The target was UPF0298 protein STRMA_0193 from Streptococcus: MKTQKRLGLAVYLYYNRDARKLNKYGEILYHSRRMRYLIIYLNQEQSEEVINEIKHLKFVKEVLPSYLDDIDQNFVGNLTR

The starting antibody Fv, with its heavy chain (HC) and light chain (LC) each numbered sequentially, was: VH: QVQLVQSGAEVKKPGASVKVSCKGSGYTSSMDLYHWVRQAPGQRLEWIGEIFVKDLEAKYNQKFKGRVTLTVDISASTAYMELSSLRSEDTAVYYCARHHLGKHPLVAFEIWGQGTLVTVSS VL: DVVMTQSPLSLPVTPGEPASISCRSSQSLVRSSGLTYLNWYLQKPGQSPQLLIYGASNRASGVPDRFSGSGSGTDFTLKISRVEAEDVGVYYCMQGTQRPYTFGQGTKVEIK

Structure prediction before any mutation:
């Protein structure tokens, strides 16, 4: 299995309580409760479909991609992810 | 190459406050977190808190909440840690460290300041 | 808080010989993503800490390949295949799974 890229996204919410609903999409690395956003790393290369799914969730206000080219490939660890 | 340069050593009396600066020689990204870590003589490293440049929101080790304030002056590329109500056990070397959230999701401190000795003596 | 325990705390070595340092956490450092939030730092005498290993087994940029990390869950090992004089200092493991981030006691590696 090849090295998988992970996407960092800024996901803005209407309400902080909905943050945990994003756990199924990836790893929540940071949660700003004051500004109501998450920084989340998505699980897989199916990221385009997942990004579109997240954008259309009713509790999601906005999705801004982070810079993919800045992600260190060594951080993803083994090829199994 | 990015460097973090901290302000010089401080000697303080109990009950006073100290403010340590940490200046980056390169530009600061909105995805940068500045962490602060201290090391009392002969003791392990102890995490104090972090501040995220994107929103200037700080998160603190509960041990220091109420006594520590973290700030960033973005235009000066300088992070600050202020510790109030100093006690003798606050005598330590204080380090700043930088973590780029988009680049190192594993809380990896790749860049450290040189440390600032704060001595609290009566 | 997650407790990090290192052994040994003092490790005298002869140059050219291997060294091995253990780190154990009170809770798993693997999150649901599969990422392992265990780092190793070296603090050489009179210096700031420097990152050696991240994610349990990945060498940081510029770190010689004589350094290797392994382990999973709660039990981790840092190995130096052939200790050199420049490797002396205190080695710390650190967990990054939850705040406050916590360090082990340190392992002092010294020649002889």
């Amino acid at each position: 299995m090849k090295t998988q890229k992970r996407l960092g996204l800024a996901v803005y919410l209407y309400y902080n309580r909905d943050a945990r609903k994003l756990n199924k999409y990836g790893e929540i690395l940071y949660h700003s409760r004051r500004m109501r956003y998450l920084i989340i790393y998505l699980n897989q290369e199916q990221s385009e479909e997942v990004i579109n799914e997240i954008k259309h969730l009713k509790f999601v206000k906005e999705v801004l991609p982070s810079y993919l080219d800045d992600i260190d490939q060594n951080f993803v660890g083994n090829l199994t992810r | 190459q990015v460097q973090l340069v901290q302000s010089g050593a401080e000697v303080k009396k109990p009950g006073a406050s100290v403010k340590v600066s940490c200046k980056g020689s390169g530009y600061t990204s909105s995805m940068d977190l500045y962490h602060w870590v201290r090391q009392a003589p002969g003791q392990r490293l102890e995490w104090i808190g972090e501040i995220f440049v994107k929103d200037l929101e700080a998160k603190y080790n509960q041990k220091f909440k109420g006594r520590v304030t973290l700030t960033v002056d973005i235009s000066a590329s300088t992070a600050y840690m202020e510790l109030s109500s100093l006690r003798s056990e606050d005598t330590a070397v204080y380090y700043c460290a930088r973590h780029h959230l988009g680049k190192h999701p594993l809380v990896a401190f790749e860049i450290w300041g040189q440390g600032t000795l704060v001595t609290v003596s009566s | 808080d997650v407790v990090m325990t290192q052994s040994p705390l003092s490790l005298p070595v002869t140059p050219g010989e291997p060294a091995s340092i253990s780190c154990r956490s009170s809770q798993s450092l693997v999150r649901s993503s599969g990422l392992t939030y265990l780092n190793w730092y070296l603090q050489k005498p009179g210096q700031s800490p420097q990152l050696l290993i991240y994610g349990a087994s990945n060498r940081a940029s510029g770190v010689p390949d004589r350094f290797s990390g392994s382990g999973s869950g709660t039990d981790f090992t840092l190995k130096i295949s052939r200790v050199e004089a420049e490797d002396v200092g205190v080695y710390y493991c650190m967990q990054g799974t939850q705040r406050p981030y916590t360090f082990g006691q340190g392992t002092k590696v010294e020649i002889k």

Every structure and every effect on binding described here came from computational prediction, and none was measured.

The first variant was HC D55→S/LC Y54→H. HC D55, in CDR-H2, hydrogen-bonded to target S32 and Y37, made a backbone hydrogen bond with R34, and packed against M35 and Y37. LC Y54, a framework residue, had no consistent target contact. The pair was predicted to be harmful, and no reliable bound arrangement emerged. Serine may have been too short to replace the aspartate's polar network, but the two edits could not be judged separately.

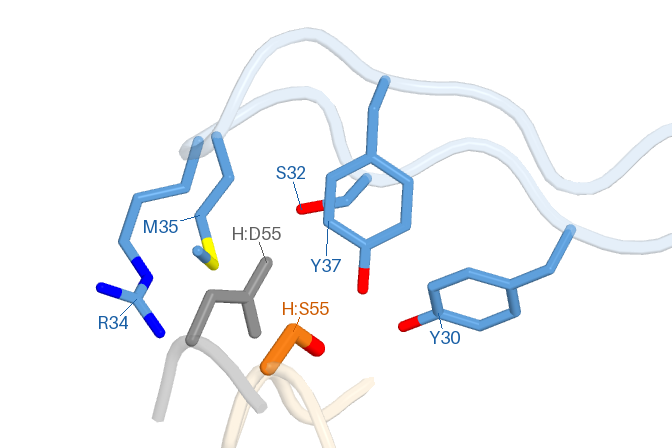
HC D55→S is shown near target S32, R34, M35 and Y37, with the old side chain gray, the new one orange and target residues blue. Each close-up shows one of several predicted models, with close polar atoms joined by dashes; a bond that most other predictions lack is treated as absent in the text.

Next came HC L33→Y/LC Y54→R, again on the starting design. HC L33 in CDR-H1 only grazed target Y30, while LC Y54 had no regular partner. The combination was computed to be neutral and was not kept. The tyrosine packed against target Y30, and the arginine found no lasting contact. As the binder shifted, HC D55 also reached target Y30, but HC K59 and L101 lost their packing on it, suggesting that contacts around this ring were merely traded.

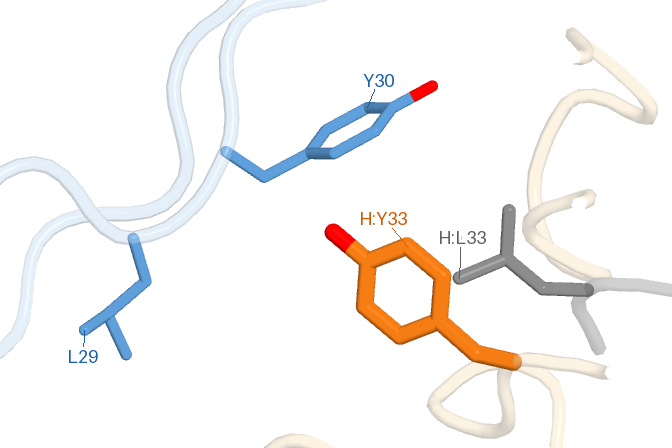
HC L33→Y is shown beside target L29 and Y30.

HC L106→W/LC S33→D changed a CDR-H3 leucine with no consistent contact and a CDR-L1 serine that hydrogen-bonded to and rested against target E27. This variant was computed to be unfavorable, and the binder could not be placed with confidence. An aspartate beside a glutamate could cause charge repulsion, although the bulky tryptophan might also have disturbed CDR-H3.

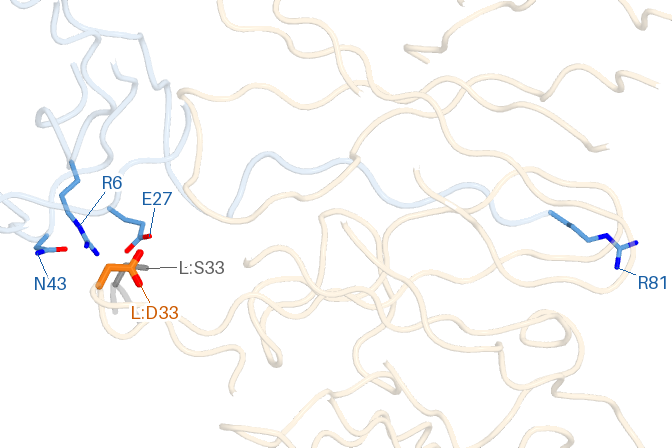
LC S33→D is shown with target R6, E27, N43 and R81.

LC L35→N replaced a CDR-L1 leucine that lay against target R6. The edit was predicted to be strongly helpful, and this became the best design so far. In a shifted pose, the asparagine hydrogen-bonded to target E27 and the backbone of N78, and packed against L79. HC M31 gained contact with target L68, and HC K54 with target I39. Meanwhile, HC D55 lost its hydrogen bonds to target S32 and R34, and HC P105 left target Y41. An amide can satisfy polar groups that leucine cannot, which probably helped, though the wider rearrangement may have contributed too.

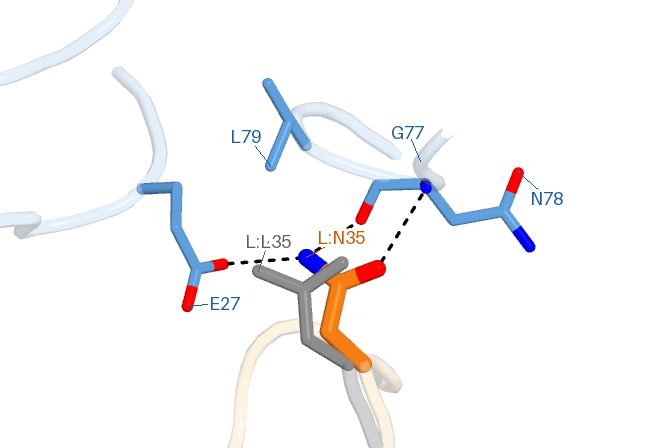
LC L35→N is shown with target E27, N78 and L79, with the old binder overlaid on the new pose.

On that background, HC H100→F altered a CDR-H3 histidine that packed against target L68. It was computed to be unfavorable. The phenylalanine settled on target I71 instead, as did HC Y27, and HC D55 regained its bond to target S32. However, the movement separated HC K54, L101 and P105 from target I39, Y30 and F75, respectively. The more hydrophobic ring seemed to find its new partner at the expense of packing elsewhere.

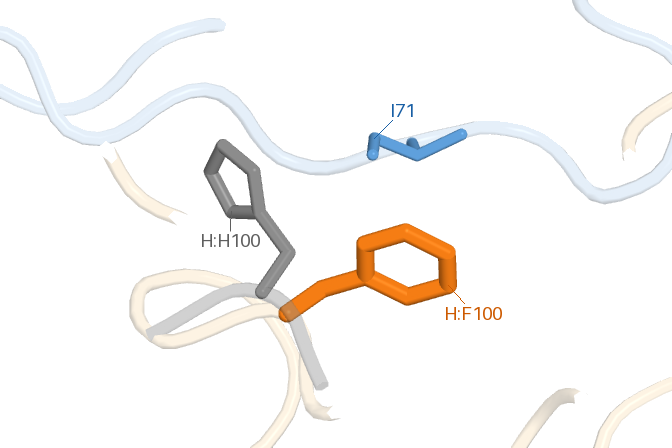
HC H100→F is shown near target I71, with the old binder overlaid on the new pose.

In HC K54→R/LC R99→L, the original CDR-H2 lysine packed against target Y37 and I39, and the CDR-L3 arginine only brushed target Y30. Predicted to be helpful, both edits joined LC N35 in the best design so far. HC R54 still lay against target Y37 and hydrogen-bonded to Y12, while LC L99 had no persistent contact. Arginine's reach and flat, hydrogen-bonding tip plausibly suited these tyrosines, but neither edit was tried alone, so the gain belonged to the pair.

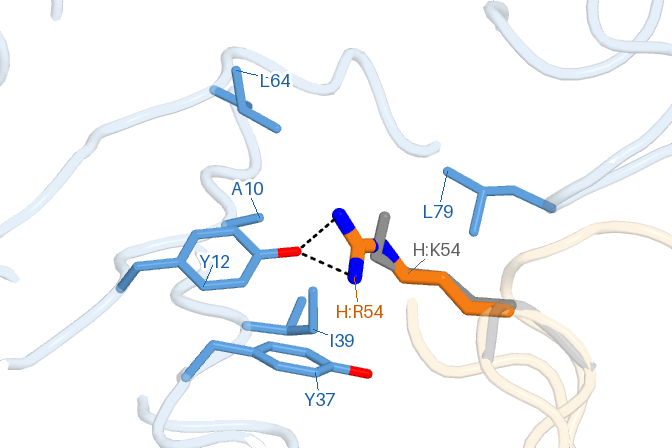
HC K54→R is shown among target Y12, Y37 and I39, with the old binder overlaid on the new pose.

LC R31→Q changed a CDR-L1 arginine that formed a salt bridge with target E27 and a hydrogen bond to the backbone of I28. The edit was predicted to be harmful. Glutamine held no consistent contact, probably because it lacked both the charge and the length to bridge those partners.

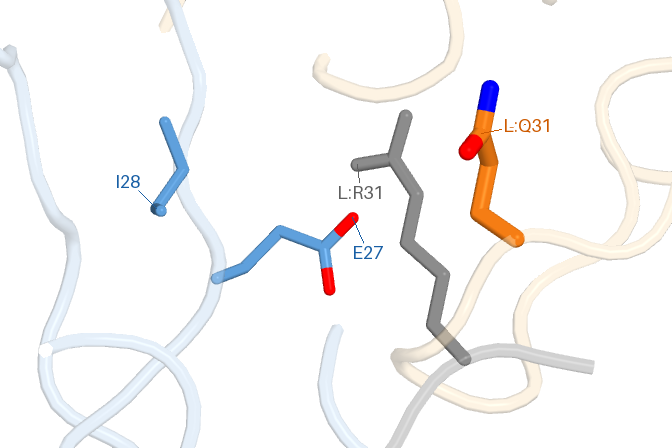
LC R31→Q is shown beside target E27 and I28.

LC R31→I put a branched hydrophobic residue in place of the same arginine, with its links to target E27 and I28. This was computed to be unfavorable as well. The pose moved, and isoleucine made only glancing contact with target E27. Both replacements pointed to a preference for a long, positively charged side chain here.

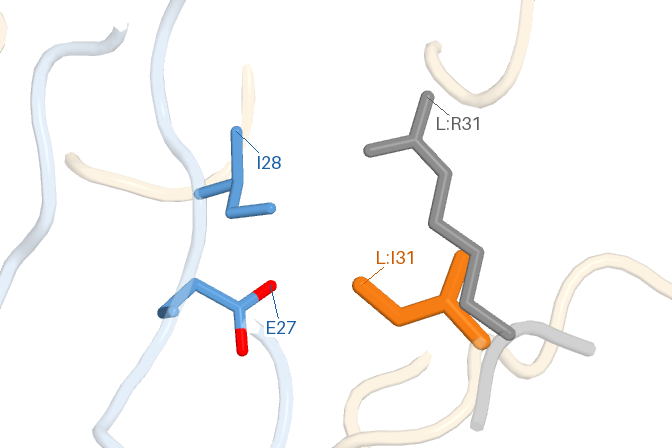
LC R31→I is shown beside target E27 and I28.

LC Y37→W enlarged a CDR-L1 tyrosine that hydrogen-bonded to and packed against target E27. The variant was predicted to be harmful. In an altered pose, tryptophan packed against target E27 and L29 without the hydrogen bond. HC F52 also gained packing with target Y37, and LC R31 with target E27. The extra packing apparently did not compensate for losing a well-placed hydroxyl.

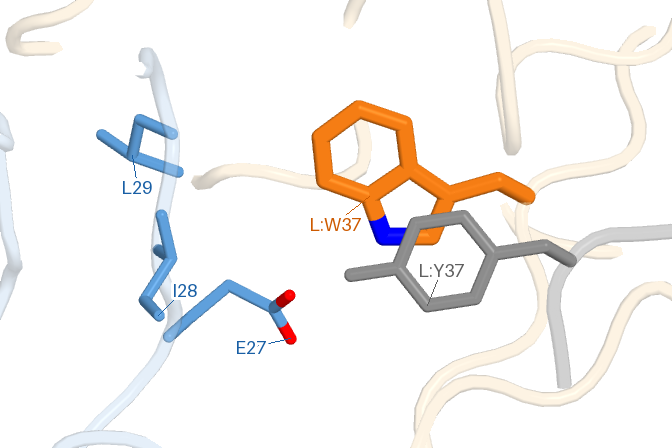
LC Y37→W is shown with target E27, I28 and L29.

HC E57→M replaced a CDR-H2 glutamate that hydrogen-bonded to target S32 and lay against S32 and R34. It was computed to be strongly unfavorable. The binder shifted, and methionine retained only the packing against target R34. The long, uncharged side chain may have fitted this edge poorly, but the contacts did not explain so large a penalty.

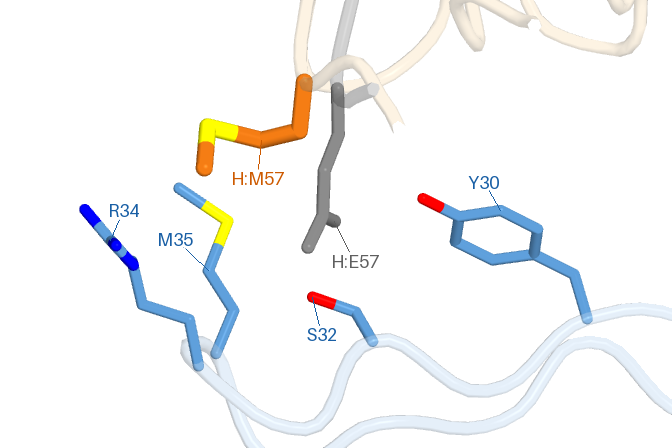
HC E57→M is shown near target Y30, S32, R34 and M35.

HC G102→L added a side chain where CDR-H3 had scarcely reached target L68. This edit was computed to be favorable and was carried into the best design so far. Leucine packed against target G8, Y41 and L68. With the accompanying shift, HC P105 regained target Y41, while HC M31 lost target L68. The likely benefit was covering a nonpolar patch on the target's strands that glycine had left open.

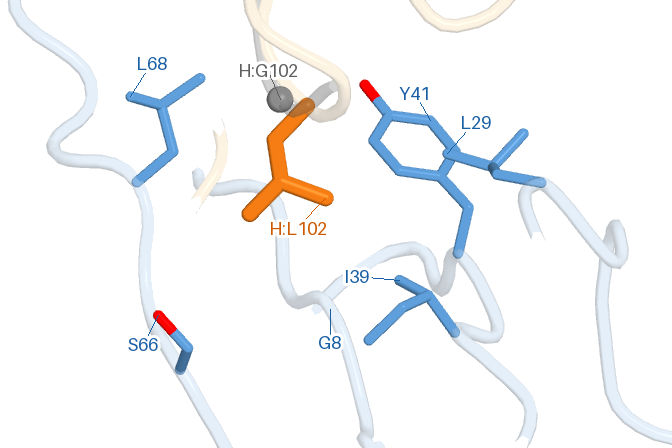
HC G102→L is shown among target G8, Y41 and L68, with the old binder overlaid on the new pose.

HC R54→F/HC V107→I followed. The arginine hydrogen-bonded to target Y12 and packed against Y37, whereas the CDR-H3 valine had no regular target partner. Together the edits were predicted to be harmful. Phenylalanine contacted target A10 and Y37 but could not hydrogen-bond to Y12, and isoleucine made no lasting contact. HC E57 gained a hydrogen bond to target Y30. Losing the Y12 bond was a plausible cost, though an effect of isoleucine on the loop could not be excluded.

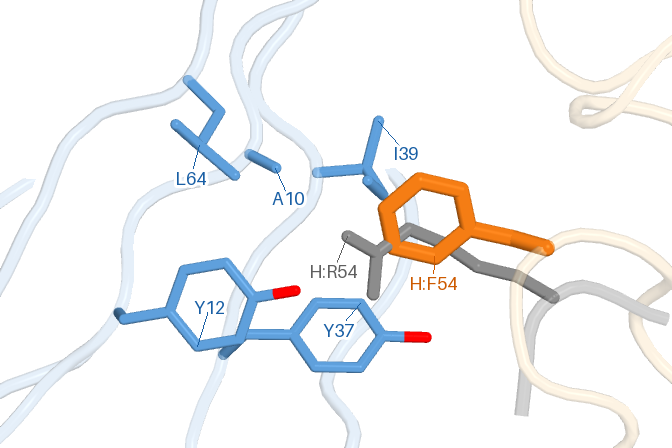
HC R54→F is shown with target A10, Y12, Y37 and I39.

HC E57→V revisited the CDR-H2 glutamate, whose contact at this stage was a hydrogen bond to target S32. The edit was predicted to be harmless but offered no gain, so glutamate stayed. Valine packed against target R34 and M35, and in the adjusted pose HC D55 took over the bond to S32. That compensation may explain why valine was tolerated when methionine was not, although the two were tried on different backgrounds.

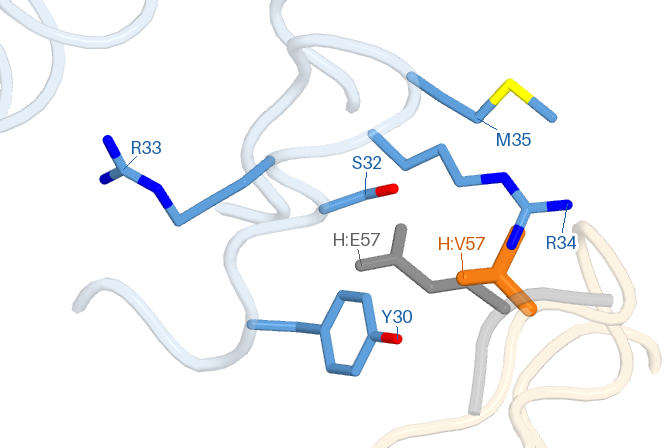
HC E57→V is shown near target S32, R34 and M35.

LC Y54→N altered the framework tyrosine, which by now hydrogen-bonded to the backbone of target N74. The computed effect was neutral, and the edit was left out. The pose shifted and asparagine had no consistent contact, suggesting that this bond to a target loop contributed little.

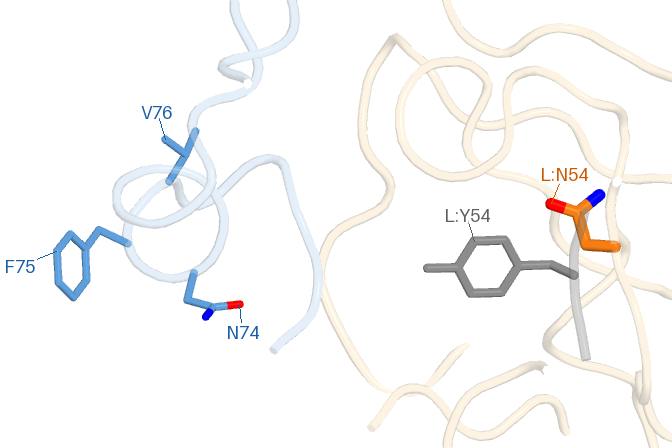
LC Y54→N is shown with target N74, F75 and V76.

LC Y37→E substituted an acid for the tyrosine that hydrogen-bonded to target E27. It was computed to be unfavorable. The new glutamate found no stable partner. As the binder moved, HC L102 and K103 gained backbone hydrogen bonds with target R6, while HC L101 lost target I39. As with tryptophan, the missing hydroxyl probably mattered, and repulsion from target E27 may have added to the cost.

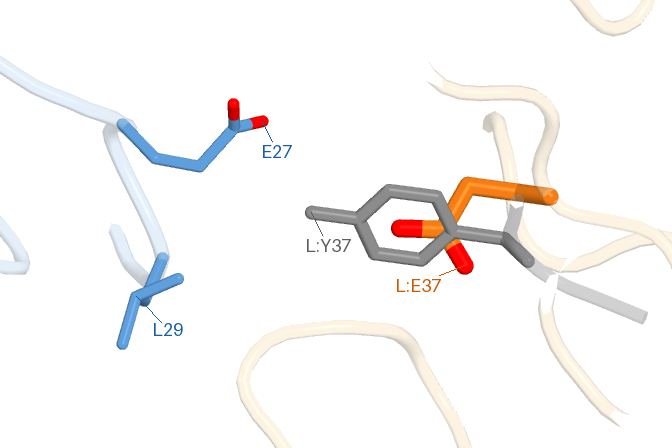
LC Y37→E is shown beside target E27 and L29.

HC E110→D shortened a CDR-H3 residue that had no sustained contact with the target. Predicted to be harmless, with no advantage, it was not adopted. The pose changed, but aspartate likewise made no regular contact, consistent with a conservative swap outside the interface.

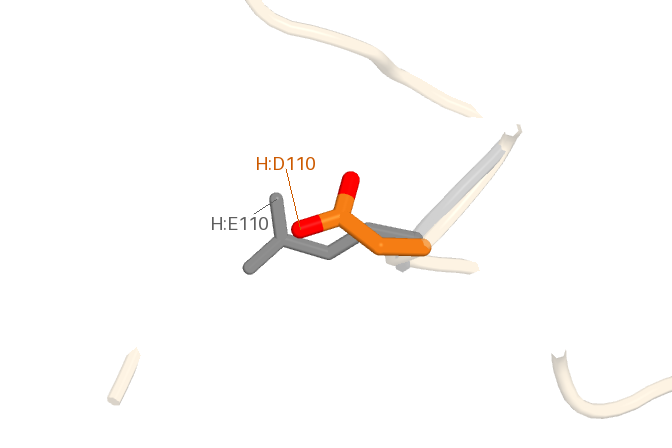
HC E110→D is shown with the old binder overlaid on the new pose and no target residue close enough to draw.

The best design overall carried HC K54→R/HC G102→L/LC L35→N/LC R99→L. It was computed to be far more favorable than the start and had a confidently predicted interface. Its sequence was: VH: QVQLVQSGAEVKKPGASVKVSCKGSGYTSSMDLYHWVRQAPGQRLEWIGEIFVRDLEAKYNQKFKGRVTLTVDISASTAYMELSSLRSEDTAVYYCARHHLLKHPLVAFEIWGQGTLVTVSS VL: DVVMTQSPLSLPVTPGEPASISCRSSQSLVRSSGNTYLNWYLQKPGQSPQLLIYGASNRASGVPDRFSGSGSGTDFTLKISRVEAEDVGVYYCMQGTQLPYTFGQGTKVEIK

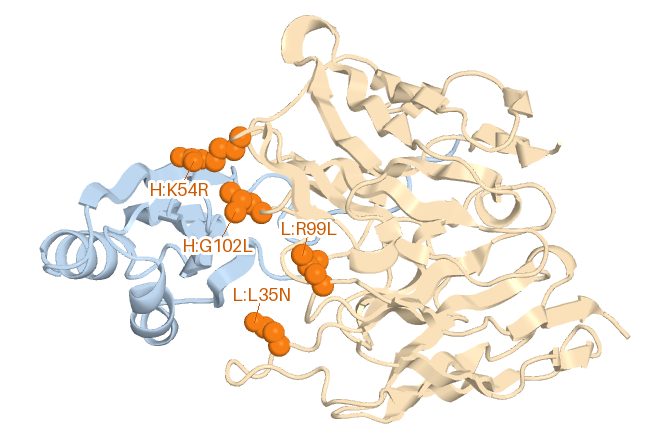
The final complex is shown with the target pale blue, the binder pale orange and side chains that differ from the start as orange spheres.

Overall, the predictions favored surrounding target E27 with hydrogen-bond donors and positive charge, supplied by LC R31, S33, N35 and Y37. Asparagine at LC 35 gave the largest predicted gain, and every replacement tried at LC 31 or 37 was unfavorable. Across the target's strands, they favored nonpolar packing from CDR-H3, with HC L101, L102 and P105 covering target G8, L29, I39, Y41 and L68, and with histidine preferred over phenylalanine at HC 100.

In CDR-H2, the favored design combined packing with polar contacts: HC F52 and K59 lay against target Y30, HC R54 bonded to target Y12, and HC D55 to target Y37. HC 57 accepted glutamate or valine, while LC 54 and HC 110 showed some latitude. The predictions argued against methionine at HC 57, acidic side chains facing target E27, and giving up a well-placed hydrogen bond for extra aromatic bulk.